# Fitting a nanobody to a Desulfobacter dehydratase

The target is 3-hydroxymyristoyl/3-hydroxydecanoyl-(acyl carrier protein) dehydratase from Desulfobacter: MTPSVEMADRSGPGYEVSKISMTEASIITARTIFAPESPWFDGHFPDNPIVPGIAQMSMIFDLMQRTMGPGVKLEGFKRVRFKQLIRPNTPISVLIKPAKKTPNRFEYQLTADQKVVCTGFIDIRIGQTVRPPEQGNRM

The starting binder is a 113-residue nanobody: QVQLQESGGGLVQAGGSLRLSCAASGNTSSIKYMGWYRQAPGKEREFVAAIAGYVLTDYADSVKGRFTISRDNAKNTVYLQMNSLKPEDTAVYYCASDQSDYWGQGTQVTVSS

In silico complex, binder last:
Amino acid sequence: MTPSVEMADRSGPGYEVSKISMTEASIITARTIFAPESPWFDGHFPDNPIVPGIAQMSMIFDLMQRTMGPGVKLEGFKRVRFKQLIRPNTPISVLIKPAKKTPNRFEYQLTADQKVVCTGFIDIRIGQTVRPPEQGNRM
Amino acid sequence: QVQLQESGGGLVQAGGSLRLSCAASGNTSSIKYMGWYRQAPGKEREFVAAIAGYVLTDYADSVKGRFTISRDNAKNTVYLQMNSLKPEDTAVYYCASDQSDYWGQGTQVTVSS
């Protein structure tokens, strides 16, 4: 069997997503994993690959877009804490839920190896450019 | 395919209130967000309000604090509560969703001074 030649996939998110769901309370759960060949590990670090903080934040926003639609826009992150390093092939459990006091803010938590590895808040909005395509004639 | 039906428009005095409804039918479980747009005569259609993920809301600056969007998932219906109405709010109001390809007929709101 010939080993496959892998090229960096610049068009993908650099991780796999499974078991993504959202409740009517807008509680989002997912399982994710960064494979060792992910381009997120380029330069992070020689002989010691870890999932960069920016990759974790990018993943949270991607999950918001997957569950709430591609029109969702990022306003920013708040109080991001990176508590533990995440290595390749480590299953990650993601929890995202509405913050109680601030509209359009969600708090999130990543768990790996039964430990909380990252927490934070993400602020998002619905883009004002969302509209149905105009058919040449309506009705 | 999702079909949307707007209702609740009418004639109201400035300072009054109206509540618009948008009932969705068809494959409603695939809807990720719904919203309201409006179009006054001779103007481009403009965004008013939207709701996604049941609790995420957004509003045009001109209606913030006066309009409230909400969603009743059991009825597959989105509402726009419009308070403190102004003549400038006069328009045809259209419901939209990420799963609908067409604008409907809309519902007329007319605010007299």
């Amino acid at each position: 069997m010939t080993p496959s030649v892998e090229m960096a996939d610049r068009s993908g998110p650099g991780y796999e997503v499974s078991k993504i769901s959202m409740t009517e309370a807008s509680i989002i759960t997912a399982r994710t994993i960064f494979a060792p060949e992910s381009p997120w590990f380029d330069g992070h670090f020689p002989d010691n690959p870890i999932v960069p903080g920016i990759a974790q934040m990018s993943m949270i926003f991607d999950l918001m877009q997957r569950t709430m639609g591609p029109g969702v826009k990022l306003e920013g992150f708040k109080r991001v804490r990176f508590k533990q390093l995440i290595r390749p092939n480590t299953p990650i459990s993601v929890l995202i839920k509405p913050a109680k006091k601030t509209p359009n803010r969600f708090e999130y938590q990543l768990t790996a190896d039964q430990k909380v590895v990252c927490t934070g808040f993400i602020d998002i909005r619905i883009g004002q450019t969302v509209r149905p395509p105009e058919q040449g004639n309506r009705m | 395919q999702v079909q949307l039906q707007e209702s609740g428009g009418g004639l109201v005095q400035a300072g009054g209130s109206l509540r618009l409804s948008c009932a969705a039918s068809g494959n409603t479980s695939s809807i990720k967000y719904m919203g309201w747009y409006r179009q006054a005569p001779g103007k481009e259609r403009e965004f008013v309000a939207a709701i996604a993920g049941y609790v995420l809301t957004d509003y045009a600056d001109s209606v913030k604090g006066r309009f409230t969007i909400s969603r009743d998932n059991a009825k597959n219906t989105v509402y726009l509560q419009m308070n403190s109405l102004k003549p400038e709010d006069t328009a045809v109001y259209y419901c939209a969703s990420d799963q609908s390809d067409y604008w409907g007929q809309g519902t007329q709101v007319t605010v007299s001074s």

The site includes a largely nonpolar patch around target Met68, Gly69, Ile124 and Ile126. On one side lies the target stretch from Met22 to Ser26, and on the other its C-terminal tail, including Gln128, Val130 and Arg138. Of the nanobody's three binding loops, CDR2 makes most of the starting contacts, with help from CDR1 and the framework. Numbering runs sequentially along each chain and follows no antibody scheme.

All structures and effects here come from computational prediction, and real binding may differ. Each design changes the best one so far, called the working design.

## CDR1 and CDR2 around the nonpolar patch

The first design changes binder Leu56 to Arg. The leucine rests against target Met68, Asn104, Ile124 and Ile126. The change is predicted to impair binding and is dropped. No reliable pose emerges, but a charged side chain is probably a poor match for such greasy surroundings.

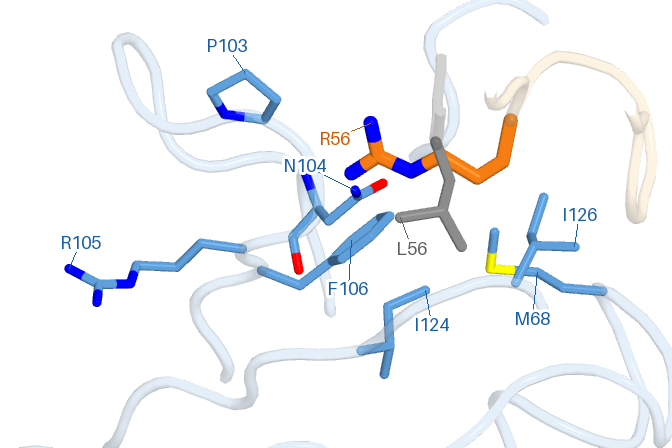
Binder Leu56 (gray) to Arg (orange), with target residues including Met68, Ile124 and Ile126 in blue. In every panel, a dashed line is a polar contact in that particular model; the description keeps to bonds found in a majority of the models.

Next door, binder Thr57, whose backbone hydrogen-bonds to target Asn104, changes to Tyr. Predicted affinity decreases, so threonine stays. The variant cannot be placed with confidence, and a backbone contact alone does not explain the side-chain preference.

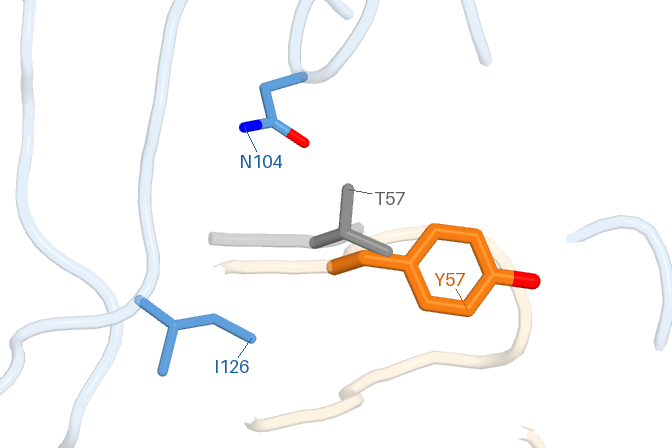
Binder Thr57 to Tyr beside target Asn104 and Ile126.

In CDR1, Tyr33 to Ile replaces a ring that leans on target Val130. This is predicted to improve binding and becomes the working design. The nanobody shifts, and Ile33 meets target Gly69, Gly71 and Ile126. Binder Val55 gains contact with target Phe106, while binder Tyr37 loses its hydrogen bond to the target Val130 backbone. Glycines leave the target's main chain exposed, and a compact nonpolar side chain may settle closely against it.

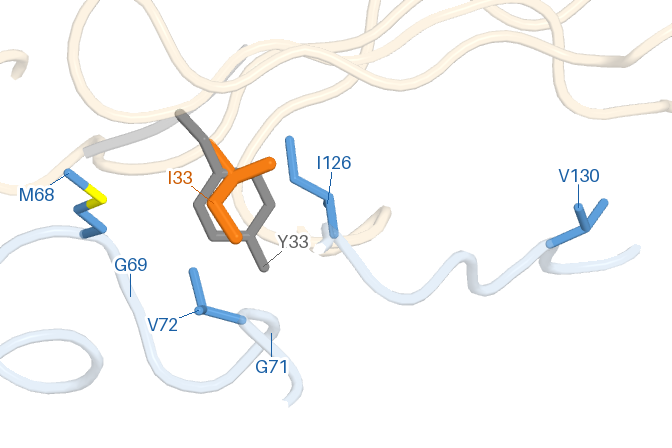
Binder Tyr33 to Ile with target Gly69, Gly71, Ile126 and Val130.

A combined design changes binder Ile33 to Arg, Ile51 to His and Leu56 to Tyr. Ile33 covers the target glycines, Ile51 grazes target Ile126, and Leu56 sits in the nonpolar patch. The result is far inferior by the score and is discarded. It has no dependable pose; added bulk and polarity around target Ile126 may be responsible, though no single change can be blamed.

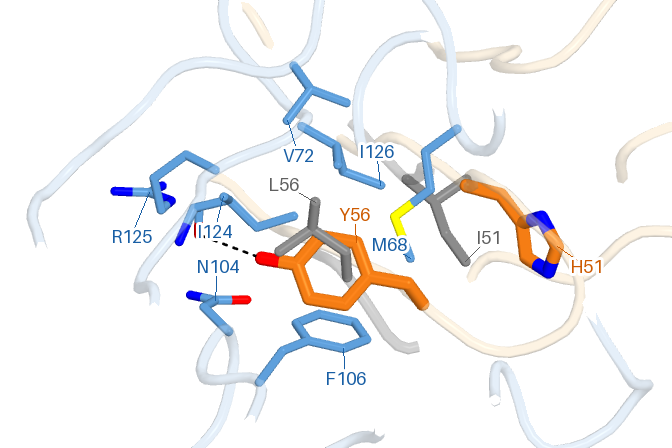
Binder Leu56 to Tyr and Ile51 to His near target Met68, Ile124 and Ile126.

Binder Gly53 to Thr adds a side chain where the loop only brushes target Met22 and Ser26. Predicted affinity falls, and glycine is kept. The geometry is uncertain, but a branched residue may crowd this spot or restrict the loop's backbone.

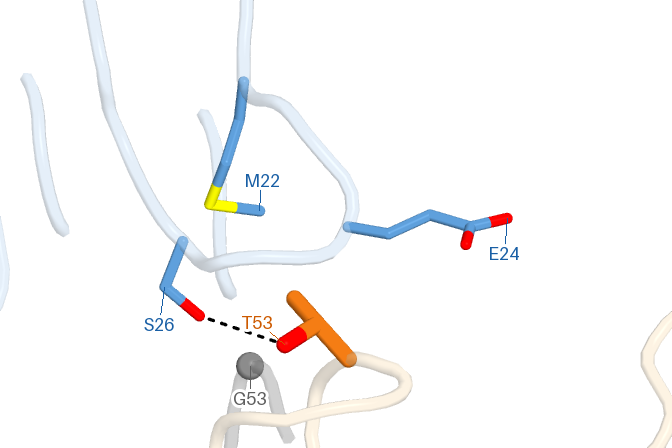
Binder Gly53 to Thr near target Met22, Glu24 and Ser26.

Another design combines binder Ile33 to Phe, Ile51 to Met and Thr57 to Pro. Both isoleucines reach target Ile126, the second only lightly, and Thr57 bonds to target Asn104. The set is predicted to impair binding severely and is dropped, with no trustworthy pose. Proline lacks a backbone NH and phenylalanine restores a bulky ring, so either could contribute.

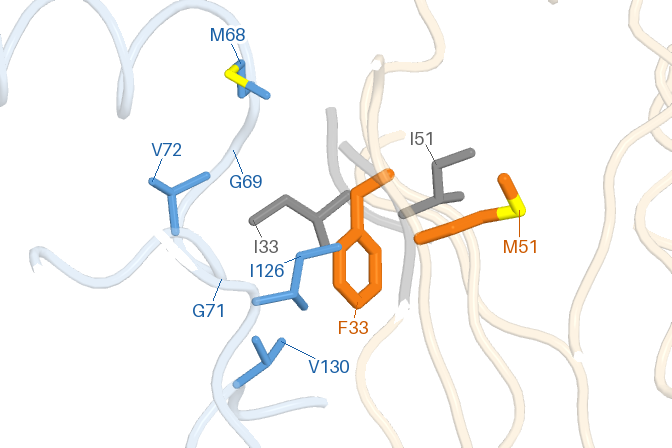
Binder Ile33 to Phe and Ile51 to Met with target Gly69, Gly71 and Ile126.

## CDR3 and the target's tail

In CDR3, Asp98 changes to Asn and Ser100 to Gly. The aspartate has no consistent partner, while the serine hydrogen-bonds to the backbone of target Thr129. Predicted affinity increases, and both changes join the working design.

Asn98 makes a backbone hydrogen bond to target Arg131, which Gly100 just skims. Binder Ala52 now touches target Met68, and hydrogen bonds link the binder Tyr59 backbone to target Gln128 and binder Gln99 to the target Ile126 backbone. Together, the changes may let CDR3 lie more comfortably along the tail.

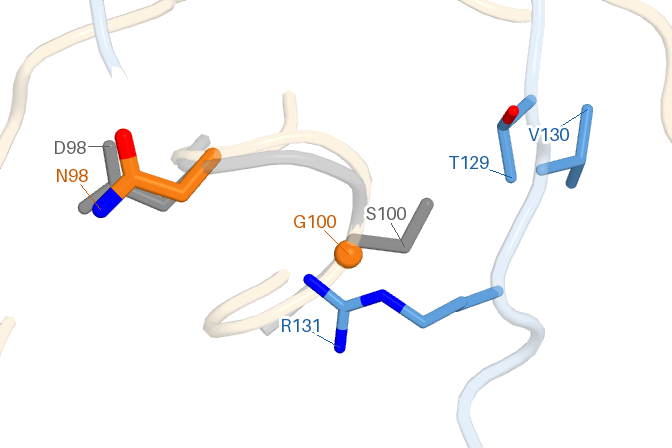
Binder Asp98 to Asn and Ser100 to Gly beside target Thr129, Val130 and Arg131.

## Contacts across the three loops

The next design changes binder Ile33 to Val, Leu56 to Glu and Gly100 back to Ser. Ile33 and Leu56 share target Ile126, and Gly100 lies near target Arg131. Predicted affinity decreases sharply, so none is retained. Without a credible pose the cause is open, although burying glutamate's charge in the nonpolar patch is a plausible cost.

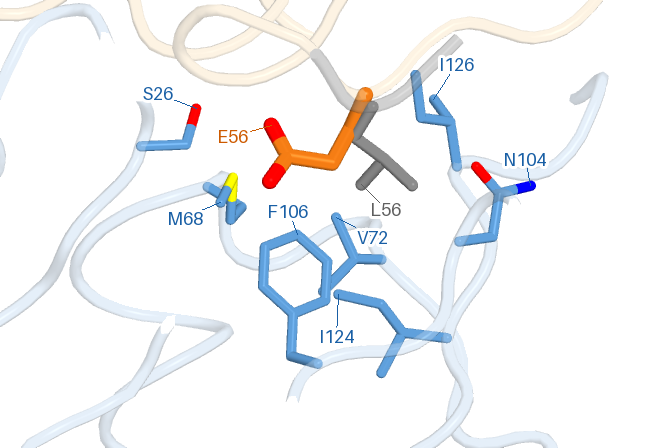
Binder Leu56 to Glu, overlaid on the earlier pose, among target Met68, Ile124 and Ile126.

On its own, binder Ile33 to Pro replaces the side chain touching target Gly69 and Ile126. It is far inferior by the score, and isoleucine remains. Proline contacts target Met68 and Gly69 but misses Ile126. Binder Arg45 gains target Pro132, but binder Lys32 leaves target Gly69, and binder Gly53 and Tyr59 lose their backbone hydrogen bonds. The short, rigid ring probably alters how the whole nanobody sits.

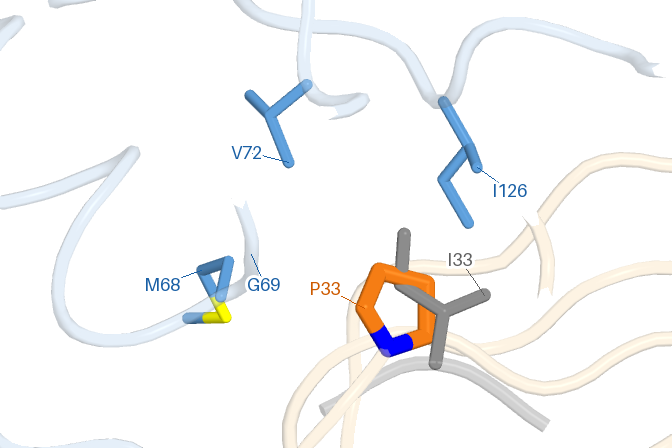
Binder Ile33 to Pro with target Met68, Gly69 and Ile126.

Binder Val55 to Ser comes with Gly100 to Lys and Tyr102 to Thr. The valine nestles against target Ser26, Pro98 and Phe106, the glycine is near target Arg131, and the tyrosine lies on target Arg138. This is predicted to impair binding greatly and is set aside. No clear pose results. Lost nonpolar contact and a lysine close to an arginine are both possible causes.

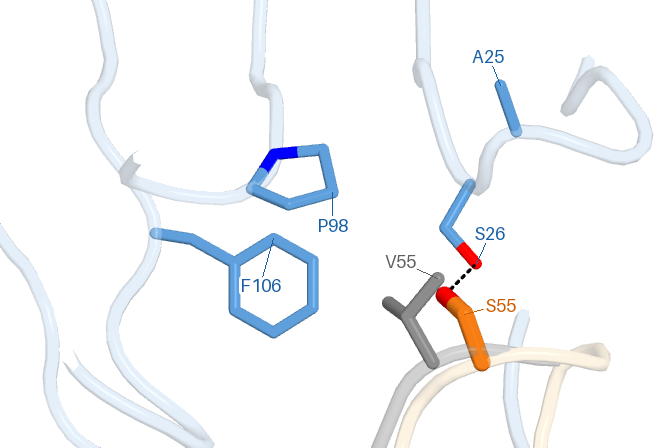
Binder Val55 to Ser beside target Ser26, Pro98 and Phe106.

Binder Gly53, whose backbone now hydrogen-bonds to target Ser26, changes to Ser. The design is inferior by the score, leaving glycine in place. Serine bonds to target Ser26 and touches Met22, yet binder Ala52 loses target Met68 and binder Val55 loses target Ser26. Even a small side chain seems to displace its neighbors, which would also fit the threonine result.

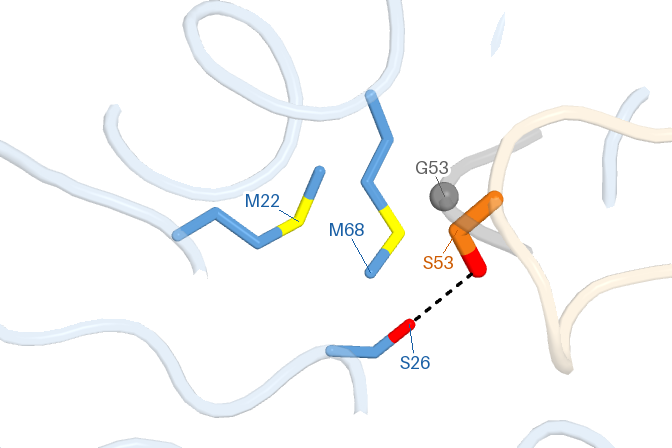
Binder Gly53 to Ser with target Met22, Ser26 and Met68.

Along the tail, binder Tyr59 changes to Gly, Asp101 to Ser and Tyr102 to Asn. These supply, respectively, a backbone hydrogen bond to target Gln128, a salt bridge to target Arg131 and contact with target Arg138. Predicted affinity drops steeply, and the working design stands. The pose is unresolved; removing a charge pair along with both rings may leave the tail poorly held.

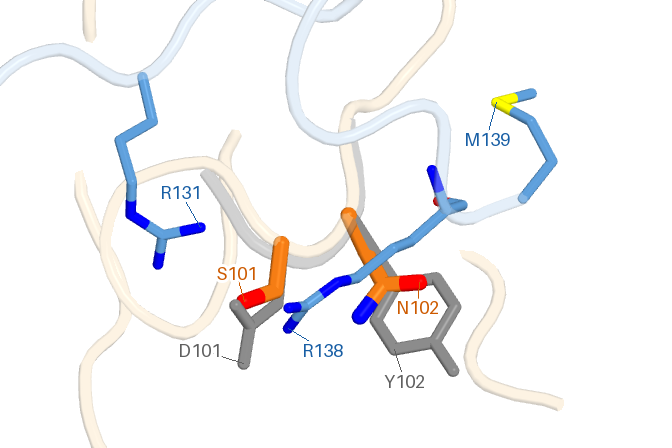
Binder Asp101 to Ser and Tyr102 to Asn, overlaid on the earlier pose, near target Arg131 and Arg138.

## CDR2 and the edges of the patch

One design changes binder Tyr54 to Ser, Asp58 to Glu and Tyr102 to Leu. Tyr54 lies against target Thr23 and Glu24, Asp58 hydrogen-bonds to target Gln128, and Tyr102 touches target Arg138. The combination is superior by the score and becomes the working design.

Ser54 hydrogen-bonds to target Ser26 and the Glu24 backbone. Glu58, one carbon longer than aspartate, keeps target Gln128, touches Ile126 and forms a salt bridge with Arg125. Leu102 has no stable contact. Binder Trp103 gains target Arg131, while binder Gly53 and Gln99 lose their bonds to target Ser26 and Ile126, respectively, and binder Val55 leaves target Ser26. The new polar contacts probably outweigh these losses, though the changes' contributions cannot be separated.

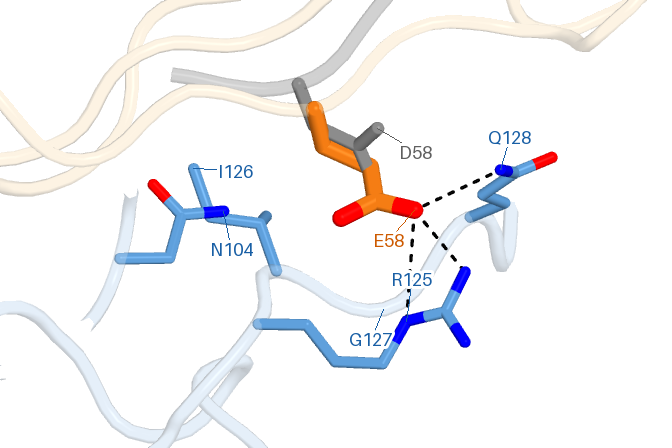
Binder Asp58 to Glu with target Arg125, Ile126 and Gln128.

Binder Gly53 to Glu is paired with Val55 to Thr. The glycine lightly contacts target Met22, Ser26 and Met68, and the valine rests on target Pro98 and Phe106. A large decrease in predicted affinity rules the pair out. There is no reliable structure, but crowding at binder position 53 and a hydroxyl facing nonpolar partners would both fit earlier results.

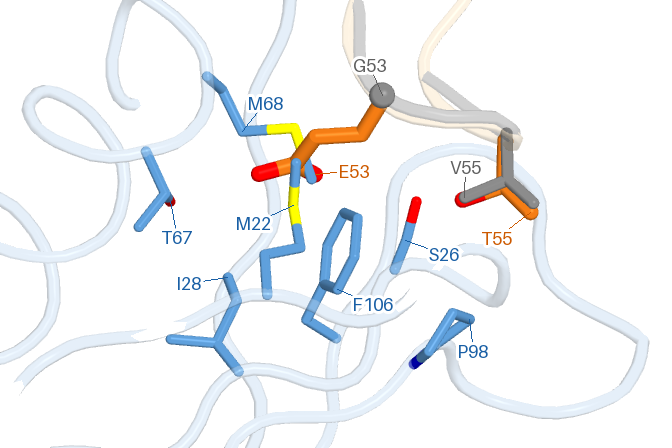
Binder Gly53 to Glu and Val55 to Thr, overlaid on the earlier pose, near target Ser26, Met68, Pro98 and Phe106.

Binder Leu56 to Tyr returns, now with Tyr59 to His. Leu56 touches target Asn104, Ile124 and Ile126, and the Tyr59 backbone bonds to target Gln128. The pair is predicted to impair binding heavily and is not kept. Tyr56 hydrogen-bonds to target Asn104 and reaches Met68 and Phe106, but the nanobody shifts. His59 finds no lasting partner, binder Ile33 loses target Gly69, and binder Ser54 loses its bonds to target Ser26. Accommodating the larger ring may cost more than its new contacts repay, though histidine could also contribute.

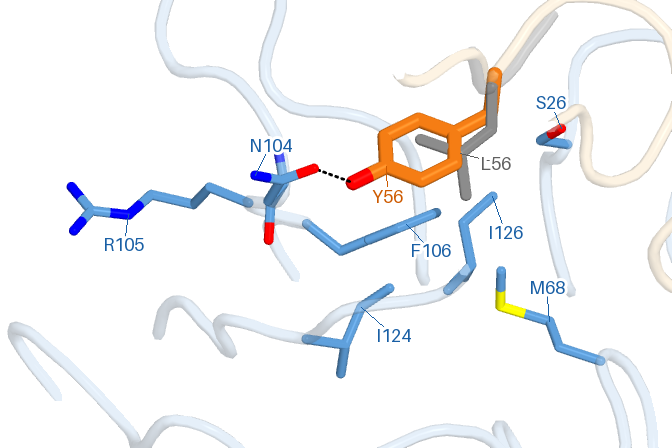
Binder Leu56 to Tyr, with the old binder overlaid on the new pose, among target Asn104, Phe106 and Ile126.

## Around target Gly69 and Gly71

A further design changes binder Lys32 to Val, Ile33 to Thr and Ser54 back to Tyr. Lys32 touches target Met68 and Gly69, Ile33 spans target Gly69, Gly71 and Ile126, and Ser54 bonds to target Glu24 and Ser26. It proves far inferior by the score and is dropped. Val32 keeps the lysine's partners, but Thr33 trades its packing for a hydrogen bond to the target Met68 backbone. Tyr54 retains only its backbone bond to target Ser26 while resting on Thr23 and Glu24, and binder Thr57 loses its bond to target Asn104. The cost is probably shared among these losses.

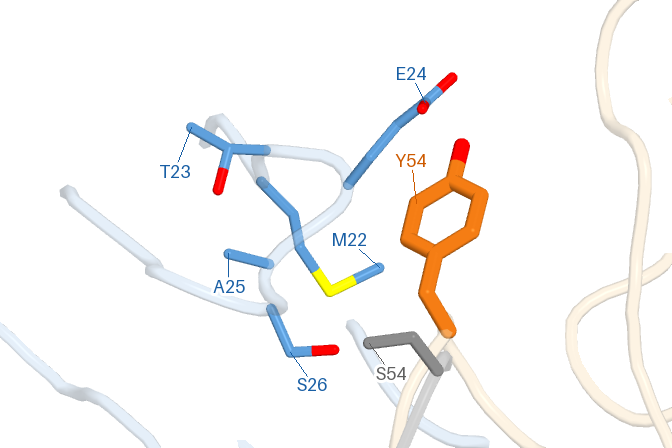
Binder Ser54 to Tyr beside target Thr23, Glu24 and Ser26.

Binder Gln99 to Trp enlarges a residue that touches target Gly71 and hydrogen-bonds to the backbones of target Gly127 and Arg131. Predicted affinity decreases greatly, so glutamine stays. Tryptophan keeps those bonds and spreads over target Gly69, Gly71, Val72 and Ile126. However, binder Ile33 loses both glycines, and binder Glu58 loses its bond to target Gln128. The ring appears to compete for a surface that Ile33 already covers.

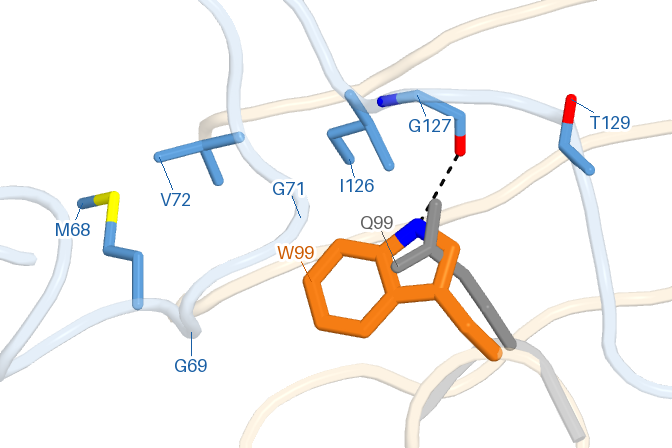
Binder Gln99 to Trp with target Gly69, Gly71, Val72 and Ile126.

## The whole interface

The best design carries binder Tyr33 to Ile, Tyr54 to Ser, Asp58 to Glu, Asp98 to Asn, Ser100 to Gly and Tyr102 to Leu. It is far superior to the start by the score, and its interface is predicted with confidence.

Its sequence is: QVQLQESGGGLVQAGGSLRLSCAASGNTSSIKIMGWYRQAPGKEREFVAAIAGSVLTEYADSVKGRFTISRDNAKNTVYLQMNSLKPEDTAVYYCASNQGDLWGQGTQVTVSS

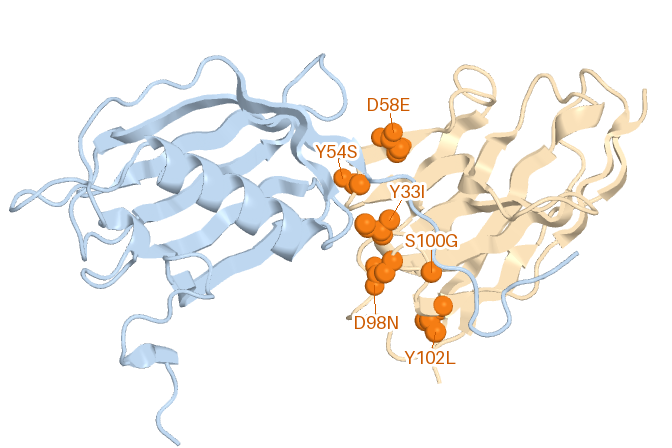
The final complex, with the target pale blue, the binder pale orange and side chains that differ from the start as orange spheres.

Against this target, the predictions favor a center of medium-sized nonpolar side chains: binder Ile33 over target Gly69, Gly71 and Ile126, binder Leu56 against target Ile124 and Ile126, and binder Val55 on target Pro98 and Phe106. Binder position 53 fares best as glycine.

Around that center, they favor polar residues of suitable reach: binder Ser54 for target Glu24 and Ser26, and acidic binder Glu58 and Asp101 for target Arg125 and Arg131. Binder Asn98, Gln99, Gly100 and Trp103 follow the tail, while the backbones of binder Thr57 and Tyr59 hold target Asn104 and Gln128. Many of these preferences, including Val55, rest on combined changes or contacts alone and are less certain.

The predictions disfavor charge at binder position 56, proline at 33, added side chains at 53, and large rings at 57, 99 and probably 56. New contacts at one residue can come with lower predicted affinity when its neighbors lose theirs, so each change needs checking across the whole interface.